Designing a nanobody against ICEBs1 excisionase

This site poses a problem of mixed chemistry. The target, ICEBs1 excisionase from Bacillota, sets oily and aromatic side chains beside charged ones on its helices and loops. A binder must cover the first kind without cutting the second off from water or a polar partner. The structures and binding effects described here are all computed, and none has been measured.

Target sequence: MQINVSYITANDIMEILGVGRSKAYEIVRVMNEELENAGYNIIKGKVPVRYFQKKYYGCEMKME

Starting nanobody: QVQLVETGGGLVQAGGSLRLSCAASGNISSIRAMGWFRQAPGKQRELVAAILGKRFRMYADSVKGRFTISRDNTKGSVYLQMNSLKPEDTAVYYCAADKYFTGRGPVDYWGRGTQVTVSS

A model of the two together, with the target as the first chain:
């Protein structure tokens, strides 16, 4: 089965991490670059919530 | 200064339920993240569930689907509803708070903890 594809945006990241808008967009761009290099399709301006959780909080979730 | 007080721990049989409460007081205006950690004897303290900002909730894989974190906006309290409890859930549960959780950095405020014991 495919993974849950709930997404978060740069605005969500500003709220969660307390960073400014420019930094939040950079965080989204970097994560999407990592996902694209790993062979996943991406949506500009947002990232899968599970990838964000894995990267920042160490909660392991399968990316498929 | 922020003080966190946990209540609701106790002894329960496997399959049962408990609800933990965490009341925050003091200079709480800067607190944007709250959550629950637990520590079993001989193990490291682990994140169980957290509310990050207004909308984001996360759960450890071991409790997903069984535990629900919530906030009472009128009282500023954070709760952990624990259903389908297993002996493996036995631990001291700590409320934690900070401006934000980054996952692996230190957490500014901790409660004293409340014991949860799940008997088979």

Residues are numbered sequentially along each chain, not by an antibody scheme. All mutations are in the nanobody, and each candidate is built on and compared with the best so far, called the working design. The starting nanobody has no reliably modelled pose.

1. Problem: L52M in CDR2 with T102I in CDR3 is predicted to impair recognition of the target. True? Solution: True, predicted recognition is impaired. Neither version settles into a dependable pose, so contacts cannot explain the difference. The starting sequence remains the working design.

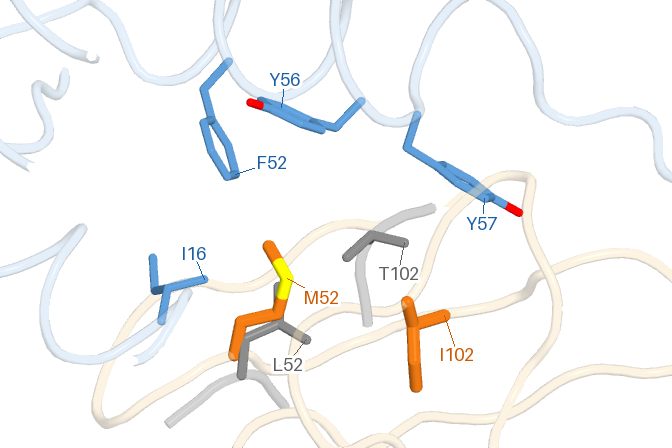
L52M and T102I near target I16, F52, Y56 and Y57, with old side chains gray, new ones orange and target residues blue. Only one of the repeated predictions is pictured each time, with dashes for its possible hydrogen bonds; the description keeps to bonds found in a majority of the models.

2. Problem: Do A33N in CDR1 and F56I, M58I and Y59N in CDR2 weaken or strengthen binding? Solution: They strengthen predicted binding, and a credible pose appears. N33 packs against target I16 and hydrogen-bonds to its backbone. I56 meets target I8, D12 and I16, I58 rests on target Q53 and Y57, and N59 grazes that glutamine. Branched hydrocarbons plausibly suit these partly oily surfaces, though the credit cannot be divided. All four mutations enter the working design.

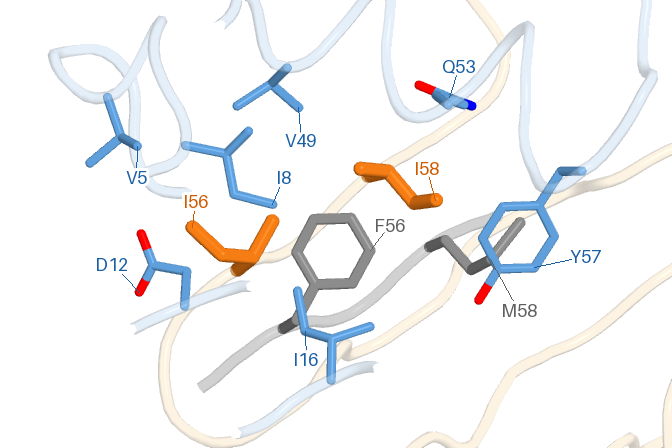
F56I and M58I with target I8, D12, I16, Q53 and Y57.

3. Problem: After I58E in CDR2 and F101Y in CDR3, how well does the nanobody bind? Solution: Probably less well, and the pose becomes uncertain. I58 and F101 both pack on target Y57 in the working design. Adding a charge and a hydroxyl there may make burial costlier. Neither is kept.

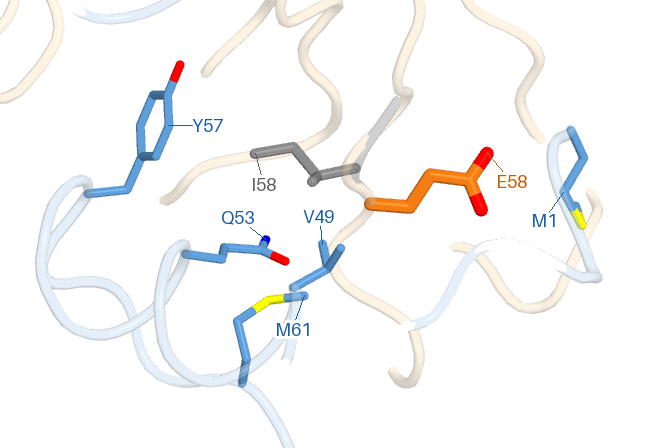
I58E, overlaid on the earlier pose, with target V49, Q53 and Y57.

4. Problem: Categorise the CDR3 pair D98E and K99T: affinity-enhancing, affinity-reducing or affinity-neutral. Solution: Affinity-enhancing, by prediction. D98 has no lasting contact, whereas E98 packs and hydrogen-bonds with target Y57, presumably thanks to its extra methylene. T99 gives up lysine's faint contact with target I16 and L17, and binder K54 gains a backbone hydrogen bond to target E15. Both mutations carry forward.

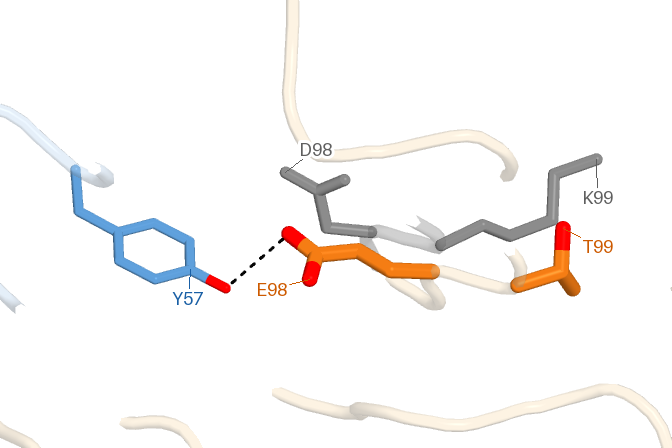
D98E and K99T with target Y57.

5. Problem: Is G53D in CDR2 expected to be affinity-enhancing or affinity-reducing? Solution: Expected to be strongly reducing. Glycine just brushes target E15 and I16, and aspartate leaves no trustworthy pose. A carboxylate here may crowd the helix or repel E15. Glycine stays.

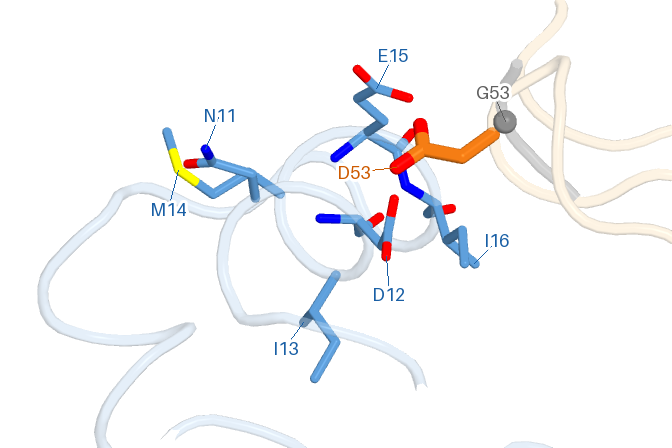
G53D, overlaid on the earlier pose, with target D12, E15 and I16.

6. Problem: I56L in CDR2 is predicted to impair recognition. True? Solution: True, and the predicted loss is large. Isoleucine contacts target I8, D12, I16 and V49, while leucine contacts target V5 and I8. Binder R55 also loses its hydrogen bond to the backbone of target Y7. Since the two side chains are isomers, the branch position appears to matter. Isoleucine stays.

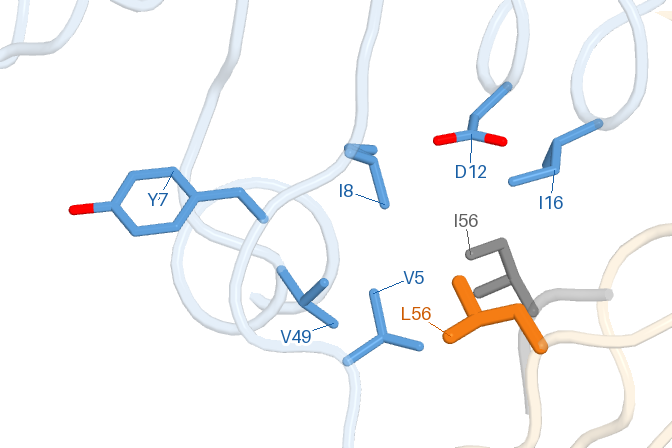
I56L with target V5, Y7, I8, D12, I16 and V49.

7. Problem: Do L52V and K54R in CDR2 weaken or strengthen binding? Solution: They greatly weaken modelled binding and leave the pose unresolved. In the working design, L52 packs against target I16, F52 and Y57, and K54 lies against target E15. Valine may be too short for that hydrophobic cluster, although arginine could also contribute. Both are dropped.

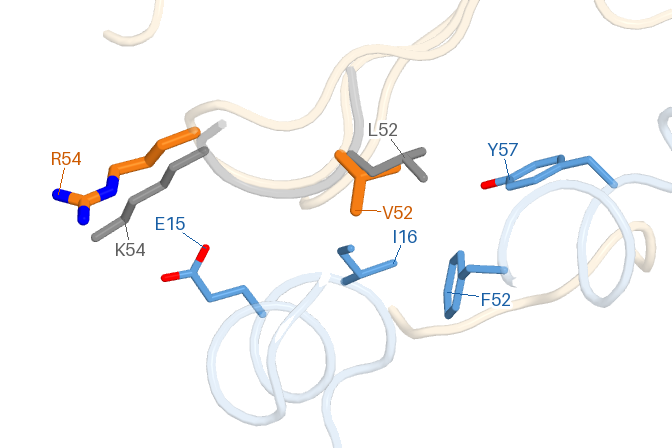
L52V and K54R, overlaid on the earlier pose, with target E15, I16, F52 and Y57.

8. Problem: After R32H in CDR1, L52W and R55N in CDR2, and F101I in CDR3, how well does the nanobody bind? Solution: Probably far less well, with no dependable pose. Each replaced residue has a role. R32 hydrogen-bonds to the backbone of target E15, L52 fills the hydrophobic cluster, R55 forms a salt bridge with target D12, and F101 covers target L17 and Y56. The loss cannot be pinned on one mutation, and none is kept.

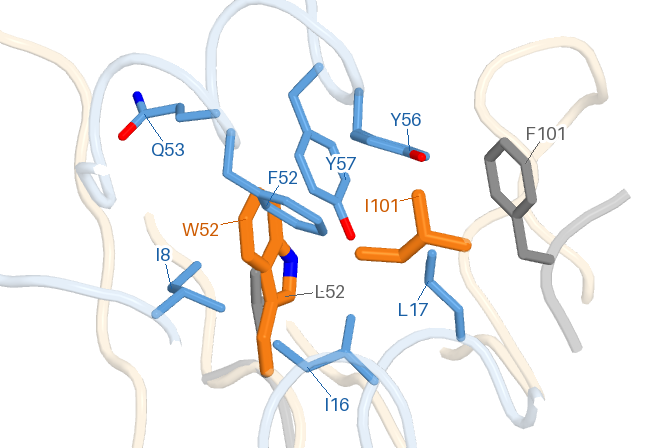
L52W and F101I, overlaid on the earlier pose, with target I16, L17, F52, Y56 and Y57.

9. Problem: Categorise I56W in CDR2 with Y100V in CDR3: affinity-enhancing, affinity-reducing or affinity-neutral. Solution: Strongly affinity-reducing in the prediction, which yields no clear pose. Y100 has no persistent target contact, so the likelier cause is tryptophan overfilling the space isoleucine occupies among target I8, I16 and V49. The working design is unchanged.

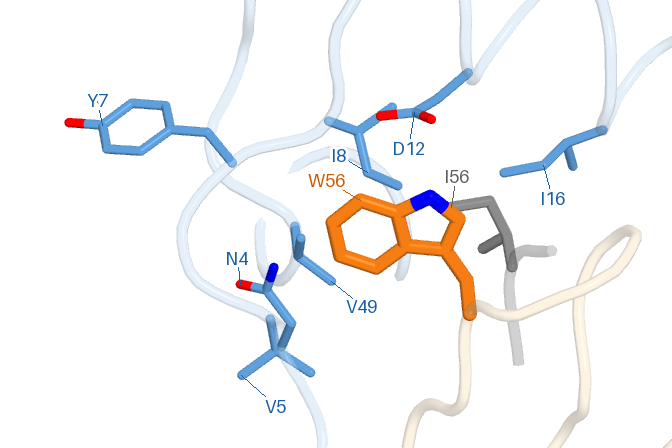
I56W with target I8, D12, I16 and V49.

10. Problem: Are G53W in CDR2 and P106L in CDR3 expected to enhance or reduce affinity? Solution: Expected to reduce it sharply, and the pose is no longer reliable. An indole may not fit where glycine skims target E15 and I16. Replacing the proline, which packs on target Y57, could also loosen CDR3. Neither is adopted.

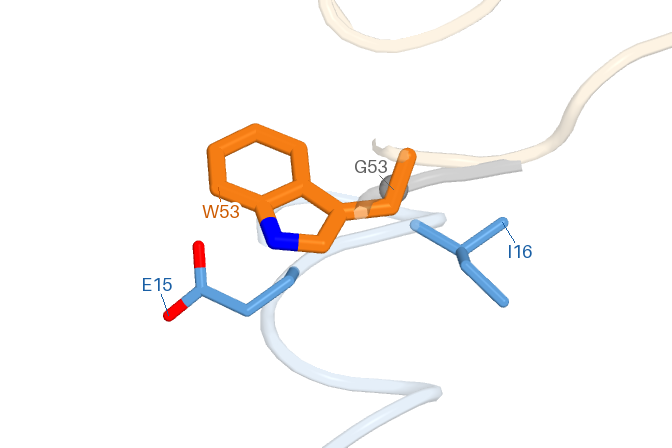
G53W with target E15 and I16.

11. Problem: G53A in CDR2 with P106R in CDR3 is predicted to impair recognition. True? Solution: Not true; predicted recognition improves, and the pose shifts. A53 packs on target E15, suggesting room for a methyl group. R106 trades proline's packing on target Y57 for a light touch on target M61, which binder F37 now contacts too. Binder R55 gains a salt bridge to target E15 but loses its bond to the target Y7 backbone, and K54 lets go of E15. Both mutations are kept, their separate effects unknown.

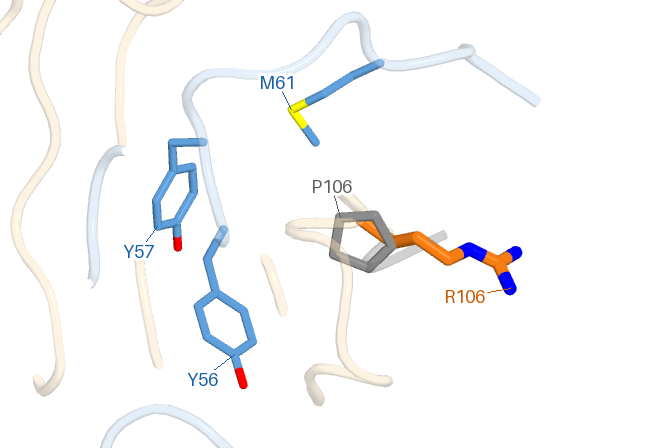
P106R with target Y56, Y57 and M61.

12. Problem: Does I56V in CDR2 weaken or strengthen binding? Solution: It weakens predicted binding severely. Isoleucine now packs on target I8 and D12, whereas valine meets target I8 and V49 in a shifted pose. Binder F37 loses target M61, and binder L47 loses target Q53. Removing a single carbon seems enough to reseat the nanobody, so isoleucine stays.

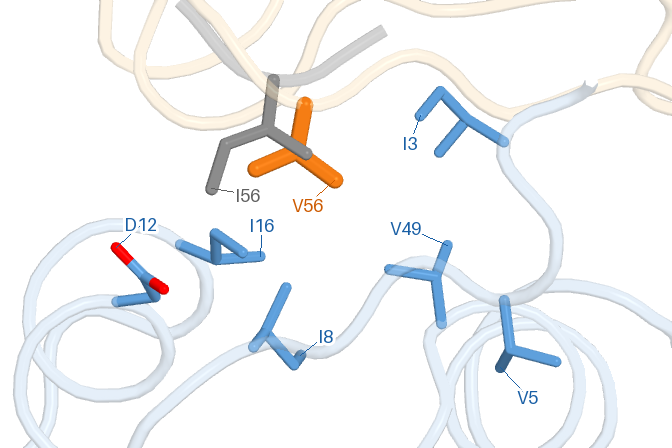
I56V with target I8, D12, I16 and V49.

13. Problem: After R32S in CDR1 and L52K in CDR2, how well does the nanobody bind? Solution: Probably much less well, with no convincing pose. Serine is likely too short to replace arginine's contacts with target G18 and the E15 backbone. Lysine would bring a charge among target I16, F52 and Y57. Either could be responsible, and both are discarded.

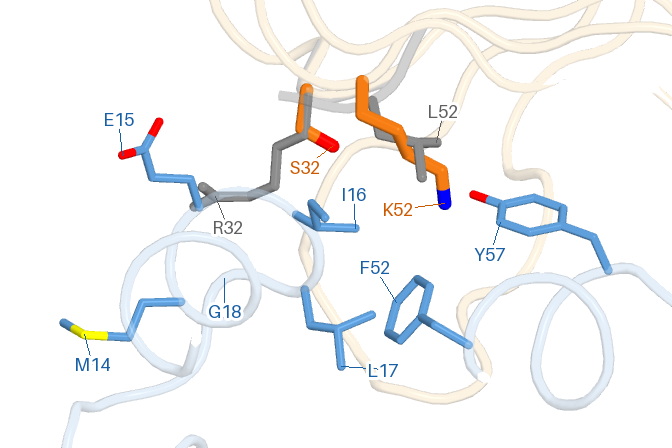
L52K and R32S, overlaid on the earlier pose, with target E15, I16, G18, F52 and Y57.

14. Problem: Categorise V107T in CDR3: affinity-enhancing, affinity-reducing or affinity-neutral. Solution: Computed to be affinity-enhancing. Valine packs on target M61, while the similarly shaped but polar threonine makes no lasting contact. Binder F37 also leaves M61, and framework Q44 gains a hydrogen bond to that methionine's backbone. The benefit may therefore be indirect, with this target loop settling elsewhere. V107T joins the working design.

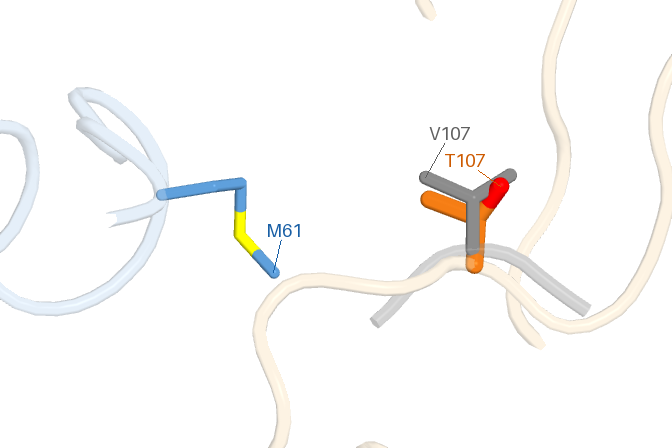
V107T with target M61.

15. Problem: Are R32K in CDR1 and F101Y in CDR3 expected to enhance or reduce affinity? Solution: Expected to reduce it. Lysine only grazes target E15, losing arginine's hydrogen bond and its packing on target G18. Tyrosine loses phenylalanine's hold on target L17 and Y56. As the pose shifts, binder Y100 reaches target L17 and G18, but binder Q44, L47 and I51 all lose contacts. The new packing apparently fails to compensate, and neither mutation is retained.

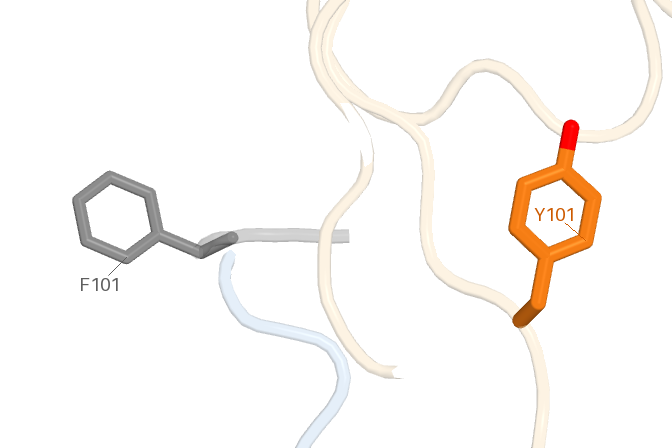
F101Y, with the old binder overlaid on the new pose and no target residue near enough to draw.

16. Problem: N59P in CDR2 with E98W in CDR3 is predicted to impair recognition. True? Solution: True, predicted recognition falls steeply and the pose becomes uncertain. N59 makes a backbone hydrogen bond to target Q53, which proline, rigid and lacking an amide hydrogen, may disrupt. Tryptophan removes the carboxylate that partners target Y57. Both are rejected.

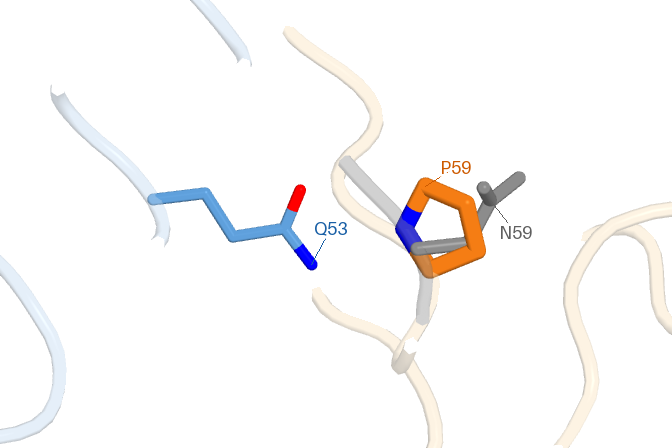
N59P with target Q53.

17. Problem: Does I58L in CDR2 weaken or strengthen binding? Solution: It markedly weakens predicted binding. Leucine keeps isoleucine's contacts with target Q53 and Y57 and adds target V49, while binder R57 gains target I3. However, binder N33 stops packing on target I16, and Q44 loses target E60 and M61. The altered branching may gain local contact at the expense of the wider fit. Isoleucine stays.

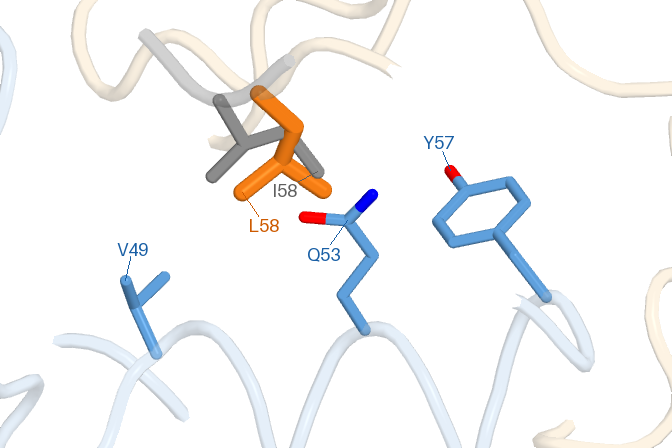
I58L with target V49, Q53 and Y57.

The best design overall is candidate 14, which carries A33N, G53A, F56I, M58I, Y59N, D98E, K99T, P106R and V107T. It is predicted to bind far better than the start, with a confidently modelled interface.

Final nanobody: QVQLVETGGGLVQAGGSLRLSCAASGNISSIRNMGWFRQAPGKQRELVAAILAKRIRINADSVKGRFTISRDNTKGSVYLQMNSLKPEDTAVYYCAAETYFTGRGRTDYWGRGTQVTVSS

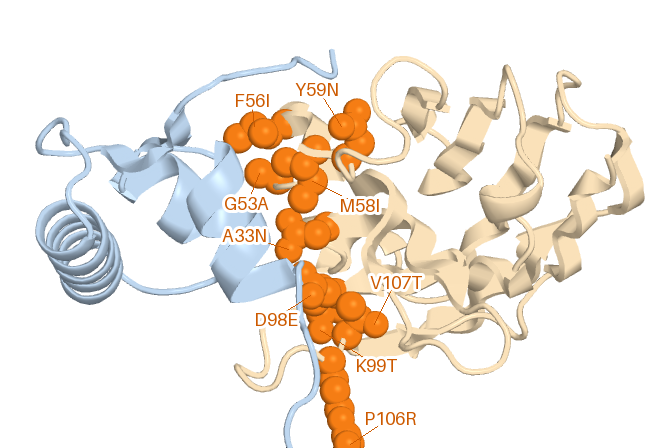
The final complex, with the target pale blue, the binder pale orange and side chains that differ from the start as orange spheres.

For this target, the predictions favor closely fitted nonpolar side chains, mostly from CDR2. Binder L52 sits against target I16, F52 and Y57, I56 against I8 and D12, I58 against Q53 and Y57, and F101 against L17 and Y56. The evidence is clearest for the two isoleucines, where even conservative single substitutions bring large predicted losses.

Around this core, the predictions favor polar groups with definite partners. Binder R32 and N33 bond to the target backbone at E15 and I16, R55 pairs with target D12 and E15, and E98 bonds to target Y57. Binder R55 and R57 make backbone bonds with target I3, and N59 makes one with target Q53. The framework adds L47 on target Q53 and Y57, D61 paired with target R50, and Q44 on target M61, whose backbone bond appears with threonine at binder position 107.

The predictions favor keeping binder position 53 small and uncharged, and avoiding leucine at 56 or 58 and valine at 56. Replacing L52, R32 or F101, or putting charge or bulk into the core, also looks unfavorable, though those changes appear only alongside other mutations.